Design review of a minibinder against a bacterial ferredoxin

The site on this ferredoxin from Pseudomonadota poses a mixed chemical problem: a binder must cover positively charged side chains, exposed hydrophobic ones, and a loop rich in glycine and cysteine that offers largely backbone.

Target sequence: MIQVTFITNGGKTVQAPPDSNLLRVSLREHGGIPFKCGGGLCGTCKCKVEQGRENTDAVKAKEKRHLSAEELEAGYRMACQTFVKGDVSVSW

Starting binder, 66 residues: SDEDEDEESEIPGLDPVDWRMVKRIIRTGKRMGFSDDEIKDDIADTGGFPKEIMNHISALVERMPP

The two are predicted to dock like this:
């Protein structure tokens, strides 16, 4: 099990299996990451990985359509496109 | 699962939370004007669903109203 911390939701910390989708963890555990579509088409599931960026999978092409190079360098990801293999903390 | 939010999935092996999310992806995508193929590709590219489940999701995209 790995830990996901939702900083913007009062630091709520939950456990999830390795290689879990970040938005789906948030939905299942009431983490509070905002979204409209849940997929990669609308670009509304943006969050910032504050800690544990090395524990996320690679940035996807569709994320680059919605996130600027500056946002990607700062640690922003689309939660619906992000899989986590280790502990992470996120804000939004 | 959350008992207040649970809805039985029409797709075998898809839990209630993922079922609600898949329906939202489809509904929102159609409302935004994306084609069925674009919505299917988006769900498949997002990943996290076994291939057999993706076959059922693809059929749902075709039959689900906007």
């Amino acid at each position: 099990m790995i830990q996901v911390t939702f900083i913007t939701n009062g630091g709520k910390t939950v456990q999830a299996p390795p290689d879990s989708n970040l938005l789906r963890v948030s939905l299942r555990e009431h983490g509070g990451i905002p979204f409209k579509c849940g997929g990669g088409l609308c670009g509304t599931c943006k969050c910032k990985v504050e800690q544990g960026r090395e524990n996320t999978d690679a940035v996807k092409a569709k994320e680059k359509r919605h996130l600027s190079a500056e946002e990607l360098e700062a640690g922003y990801r689309m939660a619906c496109q992000t899989f986590v293999k280790g502990d992470v903390s996120v804000s939004w | 699962s959350d008992e207040d939010e649970d809805e039985e999935s029409e797709i075998p092996g898809l839990d209630p939370v993922d079922w609600r999310m898949v329906k939202r992806i489809i509904r929102t995508g159609k409302r935004m004007g994306f084609s069925d193929d674009e919505i299917k590709d988006d769900i498949a590219d997002t990943g996290g669903f076994p291939k057999e489940i993706m076959n059922h999701i693809s059929a749902l995209v075709e039959r689900m109203p906007p």

All structures and outcomes here are computed rather than measured, with each effect coming from a comparison of predicted interfaces. Each design is made from and judged against the parent, the best design so far.

The first design changes R to E at position 24 and D to E at position 42. Binder R24, in the first helix, lies against target F35 and K36. Binder D42, in the second, touches target G39 and L41, hydrogen-bonds to the G40 backbone and forms a salt bridge with K62. Predicted binding deteriorates, and the parent stays. No reliable pose emerges, so contacts cannot explain the loss.

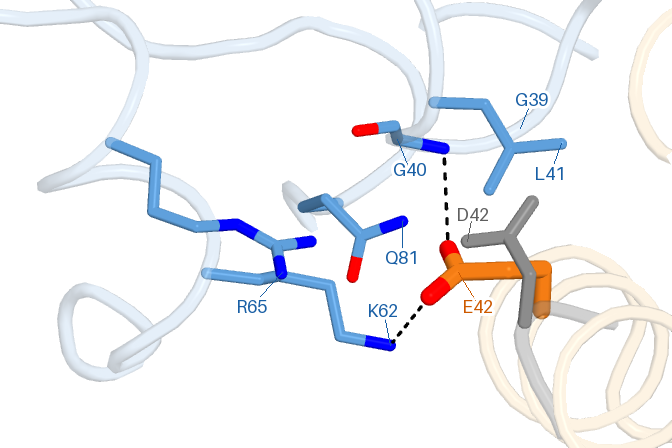
D to E at position 42 near target G39, G40, L41 and K62, with the old side chain gray, the new one orange and target residues blue. The close-ups each come from a single predicted structure, whose polar contacts are dashed; the text goes by what most predictions agree on, which may be fewer bonds.

The next design changes D to W at position 18, which pairs with target R24 and R28, and D to P at position 42, which pairs with target K62. The modelled hold is looser, and neither is kept. The pose is uncertain; lost charge pairing and a proline disrupting the helix are both plausible causes.

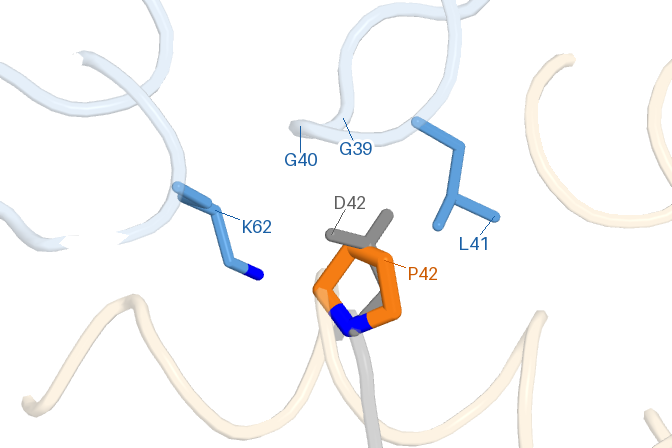
D to P at position 42, laid onto the parent's pose beside target G39, G40, L41 and K62.

R to L at position 24 comes with G to F at position 47. The arginine contacts target F35 and K36, while the loop glycine grazes target R24 and F83. The predicted effect is neutral, and the parent stays. Leucine keeps both contacts and adds target C37, and phenylalanine meets target R24, suggesting that nonpolar packing can serve at binder position 24.

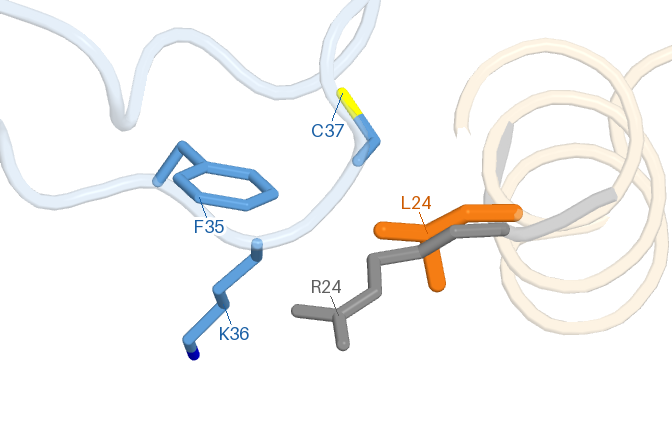
R to L at position 24, with target F35, K36 and C37.

D to A at position 42 and T to V at position 46 replace the partners of target K62 and Q81, respectively. The computed verdict is an improved binder, which becomes the parent. Alanine still fits against target G39 and L41, valine meets target C80, and binder D41 takes over the salt bridge to K62. Compact nonpolar groups probably suit this patch, though the credit cannot be divided.

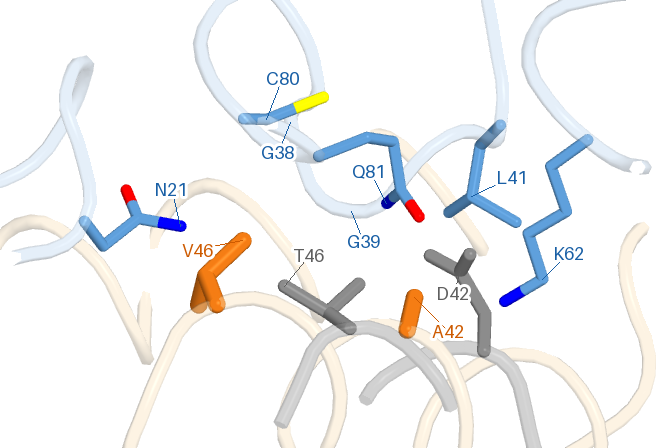
D to A at position 42 and T to V at position 46, with target G39, L41, K62, C80 and Q81.

D to S at position 45 accompanies G to R at position 48. The aspartate pairs with target K62 and touches Q81; the glycine has no stable partner. Predicted binding improves, and both carry forward. Serine hydrogen-bonds to target Q81, while arginine only brushes target R24, so the new bond may be the larger contribution.

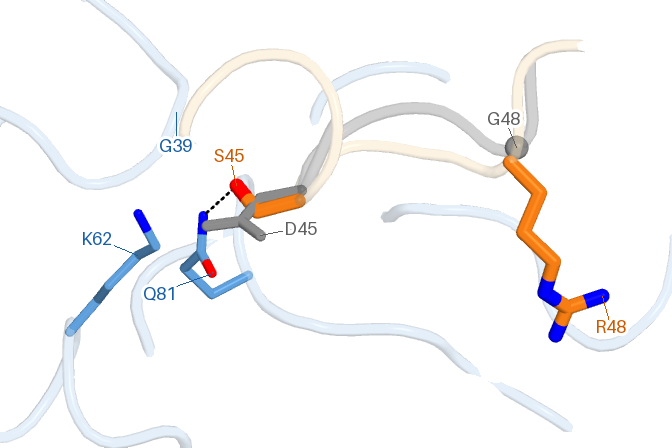
D to S at position 45 and G to R at position 48, with target G39, K62 and Q81.

A to Q at position 42 and G to W at position 47 enlarge residues that respectively touch target G39 and L41 and skim target R24 and F83. The expected hold is looser, so both are dropped. Glutamine adds hydrogen bonds to target G39 and K62, and tryptophan reaches target R24, but binder V17, R24 and F49 each lose a contact. The added bulk may shift the binder's seating.

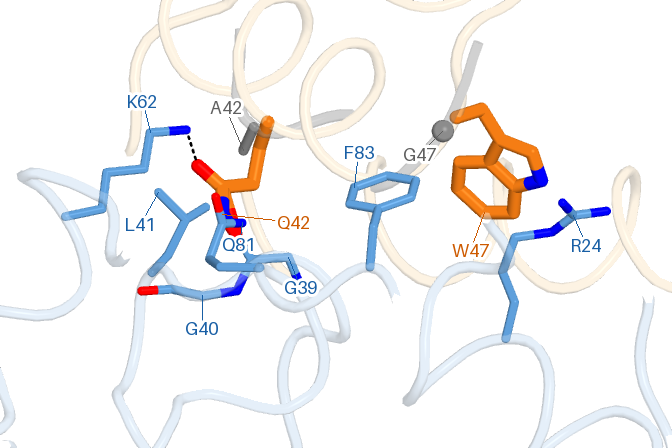
A to Q at position 42 and G to W at position 47, with target R24, G39, L41 and K62.

V to D at position 17 comes with M to I at position 32. The valine rests on target L27 and R28; the methionine lightly touches target L41 and C42. The predicted outlook is negative, and the parent stays. Aspartate scarcely reaches target R28, isoleucine has no lasting contact, and binder D15 and D18 lose their bridges to R28. Position 17 apparently needs hydrophobic surface, even beside an arginine.

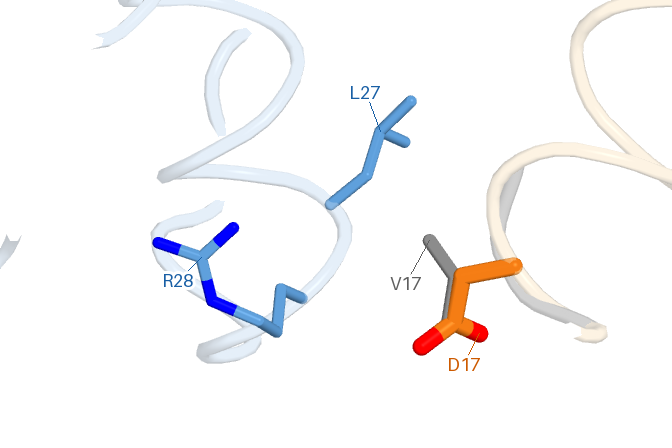
V to D at position 17, with target L27 and R28.

D to E at position 18 lengthens the acid that pairs with target R24 and R28. The result is a better predicted binder and the new parent. Glutamate keeps only the bridge to target R24, while binder M21, I25 and S45 gain contacts with target L23, G39 and K62, respectively. The extra reach may let the helices settle more favorably.

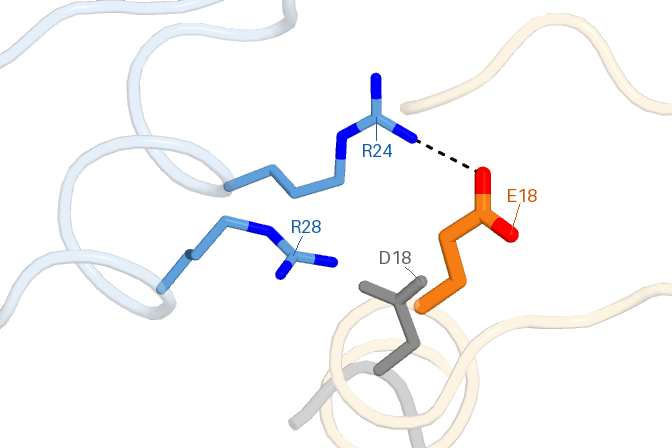
D to E at position 18, with target R24 and R28.

D to S at position 15 is paired with M to E at position 21. The aspartate grazes target R24, whereas the methionine lies across target L23, R24 and L27. Predicted binding deteriorates sharply, and both are discarded. There is no dependable pose to inspect, but placing a charge against leucines is a likely cost.

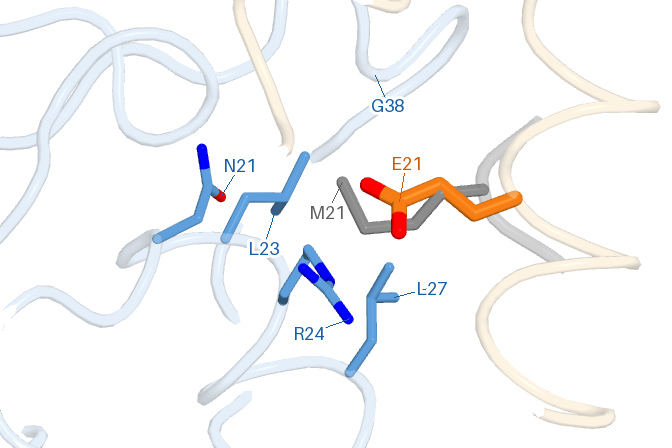
M to E at position 21, with target L23, R24 and L27.

E to D at position 3 comes with S to E at position 45. The old glutamate has no steady partner; the serine touches target K62 and hydrogen-bonds to Q81. The modelled hold is much looser, and the parent stays. Binder D3 remains free, while E45 pairs with target K62, but the Q81 bond and binder D41's bridge disappear. The two acids may compete for one lysine.

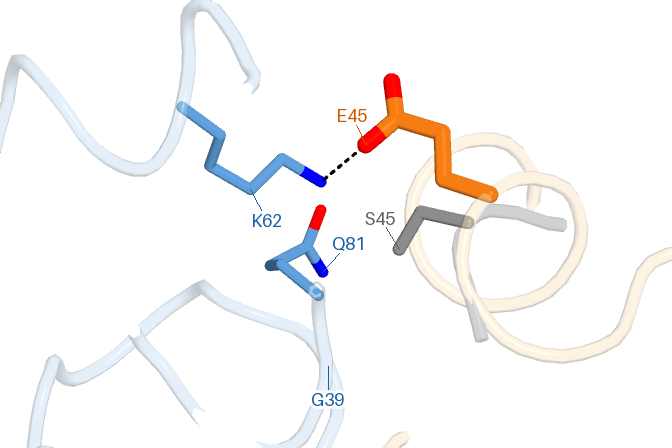
S to E at position 45, with target G39, K62 and Q81.

V to G at position 17 and M to K at position 21 replace side chains that together cover target L23, R24, L27 and R28. The predicted outlook is strongly negative, and neither is retained. The binder cannot be placed with confidence. Plausibly, glycine removes packing and weakens the helix, while lysine brings positive charge toward the target's arginines.

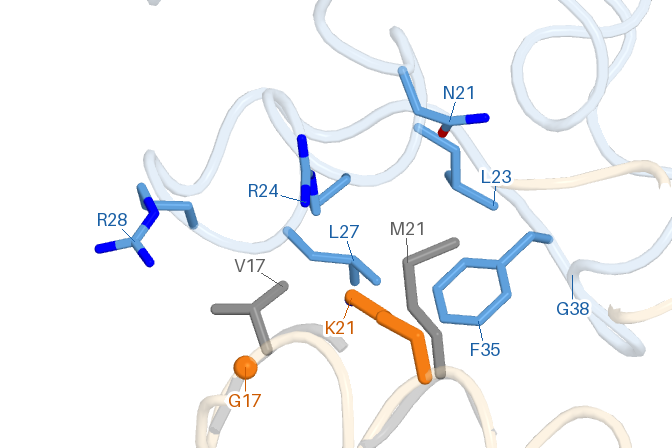
M to K at position 21 and V to G at position 17, laid onto the parent's pose beside target L23, R24, L27 and R28.

R to Y at position 20 accompanies F to H at position 34. The arginine just reaches target L27, and the phenylalanine sits on target L41. The computed verdict is an improved binder, and both carry forward. Tyrosine lies against target L27 and F35, while histidine keeps the L41 contact. An aromatic ring spanning two hydrophobic residues is the likelier explanation.

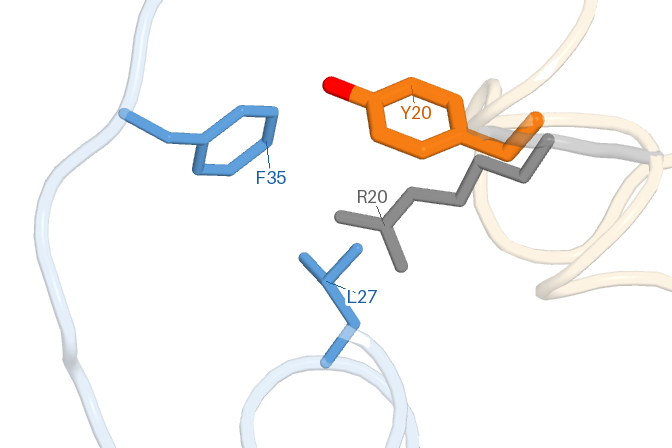
R to Y at position 20, with target L27 and F35.

M to V at position 21 and S to Y at position 45 alter the contact with target L23, R24 and L27 and the hydrogen bond to target Q81. Predicted binding falls steeply, and the parent stays. Valine only skims the target, and tyrosine leans on target K62 without bonding to Q81. One seems too short and the other too large.

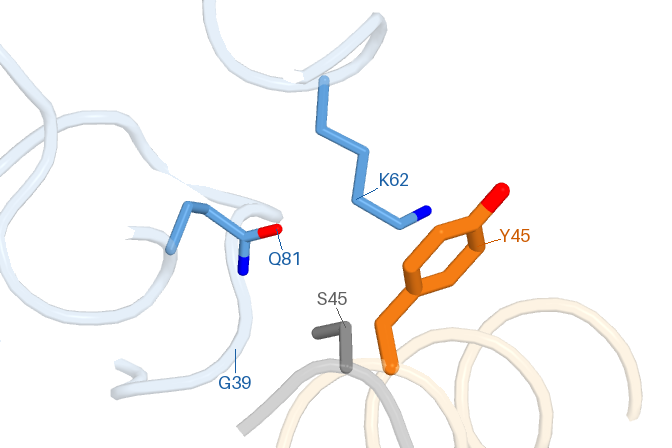
S to Y at position 45, with target G39, K62 and Q81.

D to A at position 41 and S to H at position 45 replace the polar partners of target K62 and Q81. The expected hold is far looser, so both are dropped. Alanine makes no stable contact, histidine merely brushes target Q81 and F83, and binder V46 loses its backbone bond to target N21. Dismantling this polar network probably explains the decline.

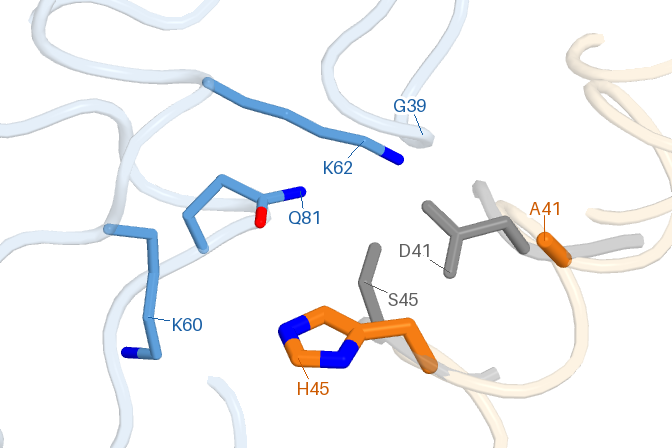
S to H at position 45 and D to A at position 41, with target K60, K62 and Q81.

Another design combines D to N at position 4, E to P at position 5, D to E at position 15 and V to I at position 17. The valine contacts target R24, L27 and R28; of the others, only binder E5 grazes the target, at L27 and H30. The predicted outlook is positive, and all four carry forward. Isoleucine keeps valine's partners, the other three make no steady contact, and binder E18 loses its salt bridge. Fuller packing by isoleucine is possible, but the contacts do not settle the cause.

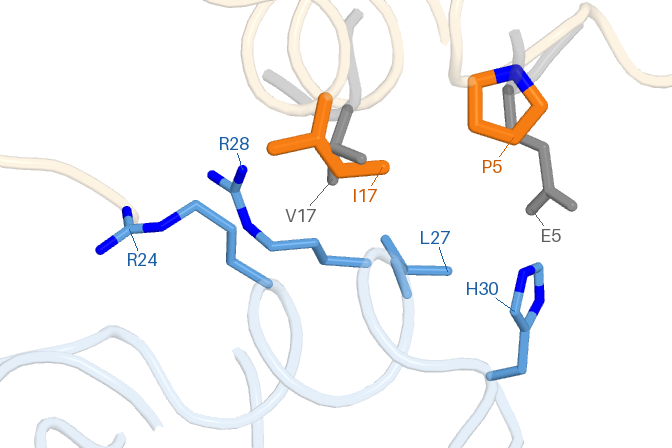
V to I at position 17 and E to P at position 5, with target R24, L27, R28 and H30.

Y to S at position 20 replaces the ring lying on target L27 and F35. The computed verdict is a greatly impaired binder, and the parent stays. Serine loses both contacts, and binder E18's restored bridge to target R24 does not compensate. This lone substitution supports the inference that the ring's packing matters.

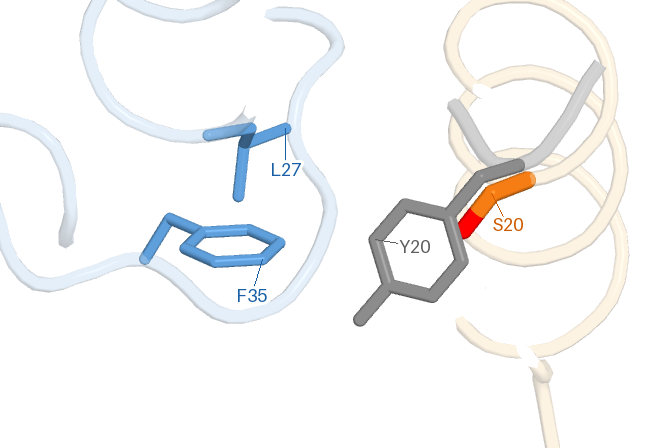
Y to S at position 20, with target L27 and F35.

The best design overall is therefore that parent, predicted to bind far better than the start. It carries the new residues N4, P5, E15, I17, E18, Y20, H34, A42, S45, V46 and R48.

Final sequence: SDENPDEESEIPGLEPIEWYMVKRIIRTGKRMGHSDDEIKDAIASVGRFPKEIMNHISALVERMPP

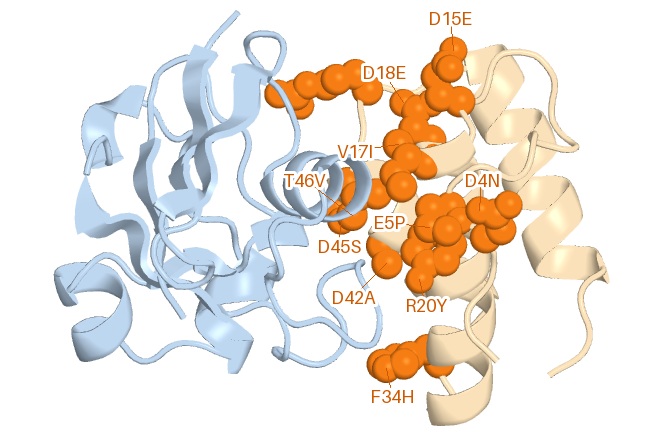
The final complex, with the target pale blue, the binder pale orange and side chains that differ from the start as orange spheres.

The predictions favor a hydrophobic face on the binder's first helix, with I17, an aromatic Y20 and a long M21 covering target R24, L27, R28 and F35. Binder R24, I25, T28, M32 and H34 follow the target loop from F35 to L41. Glutamate is preferred to aspartate at position 18, although its salt bridge does not persist.

On the second helix, they favor a small A42 against target G39 and L41, a nonpolar V46 against target C80, an acidic D41 for target K62 and a small polar S45 for target Q81. Just beyond, binder R48 ends up pairing with target D19 and touching F83. They disfavor charged or smaller residues at positions 17 and 21, loss of the ring at 20, proline or longer polar side chains at 42, and larger ones at 45. Only positions 18 and 20 are tested alone, so the other preferences are inferred from combined substitutions and modelled contacts.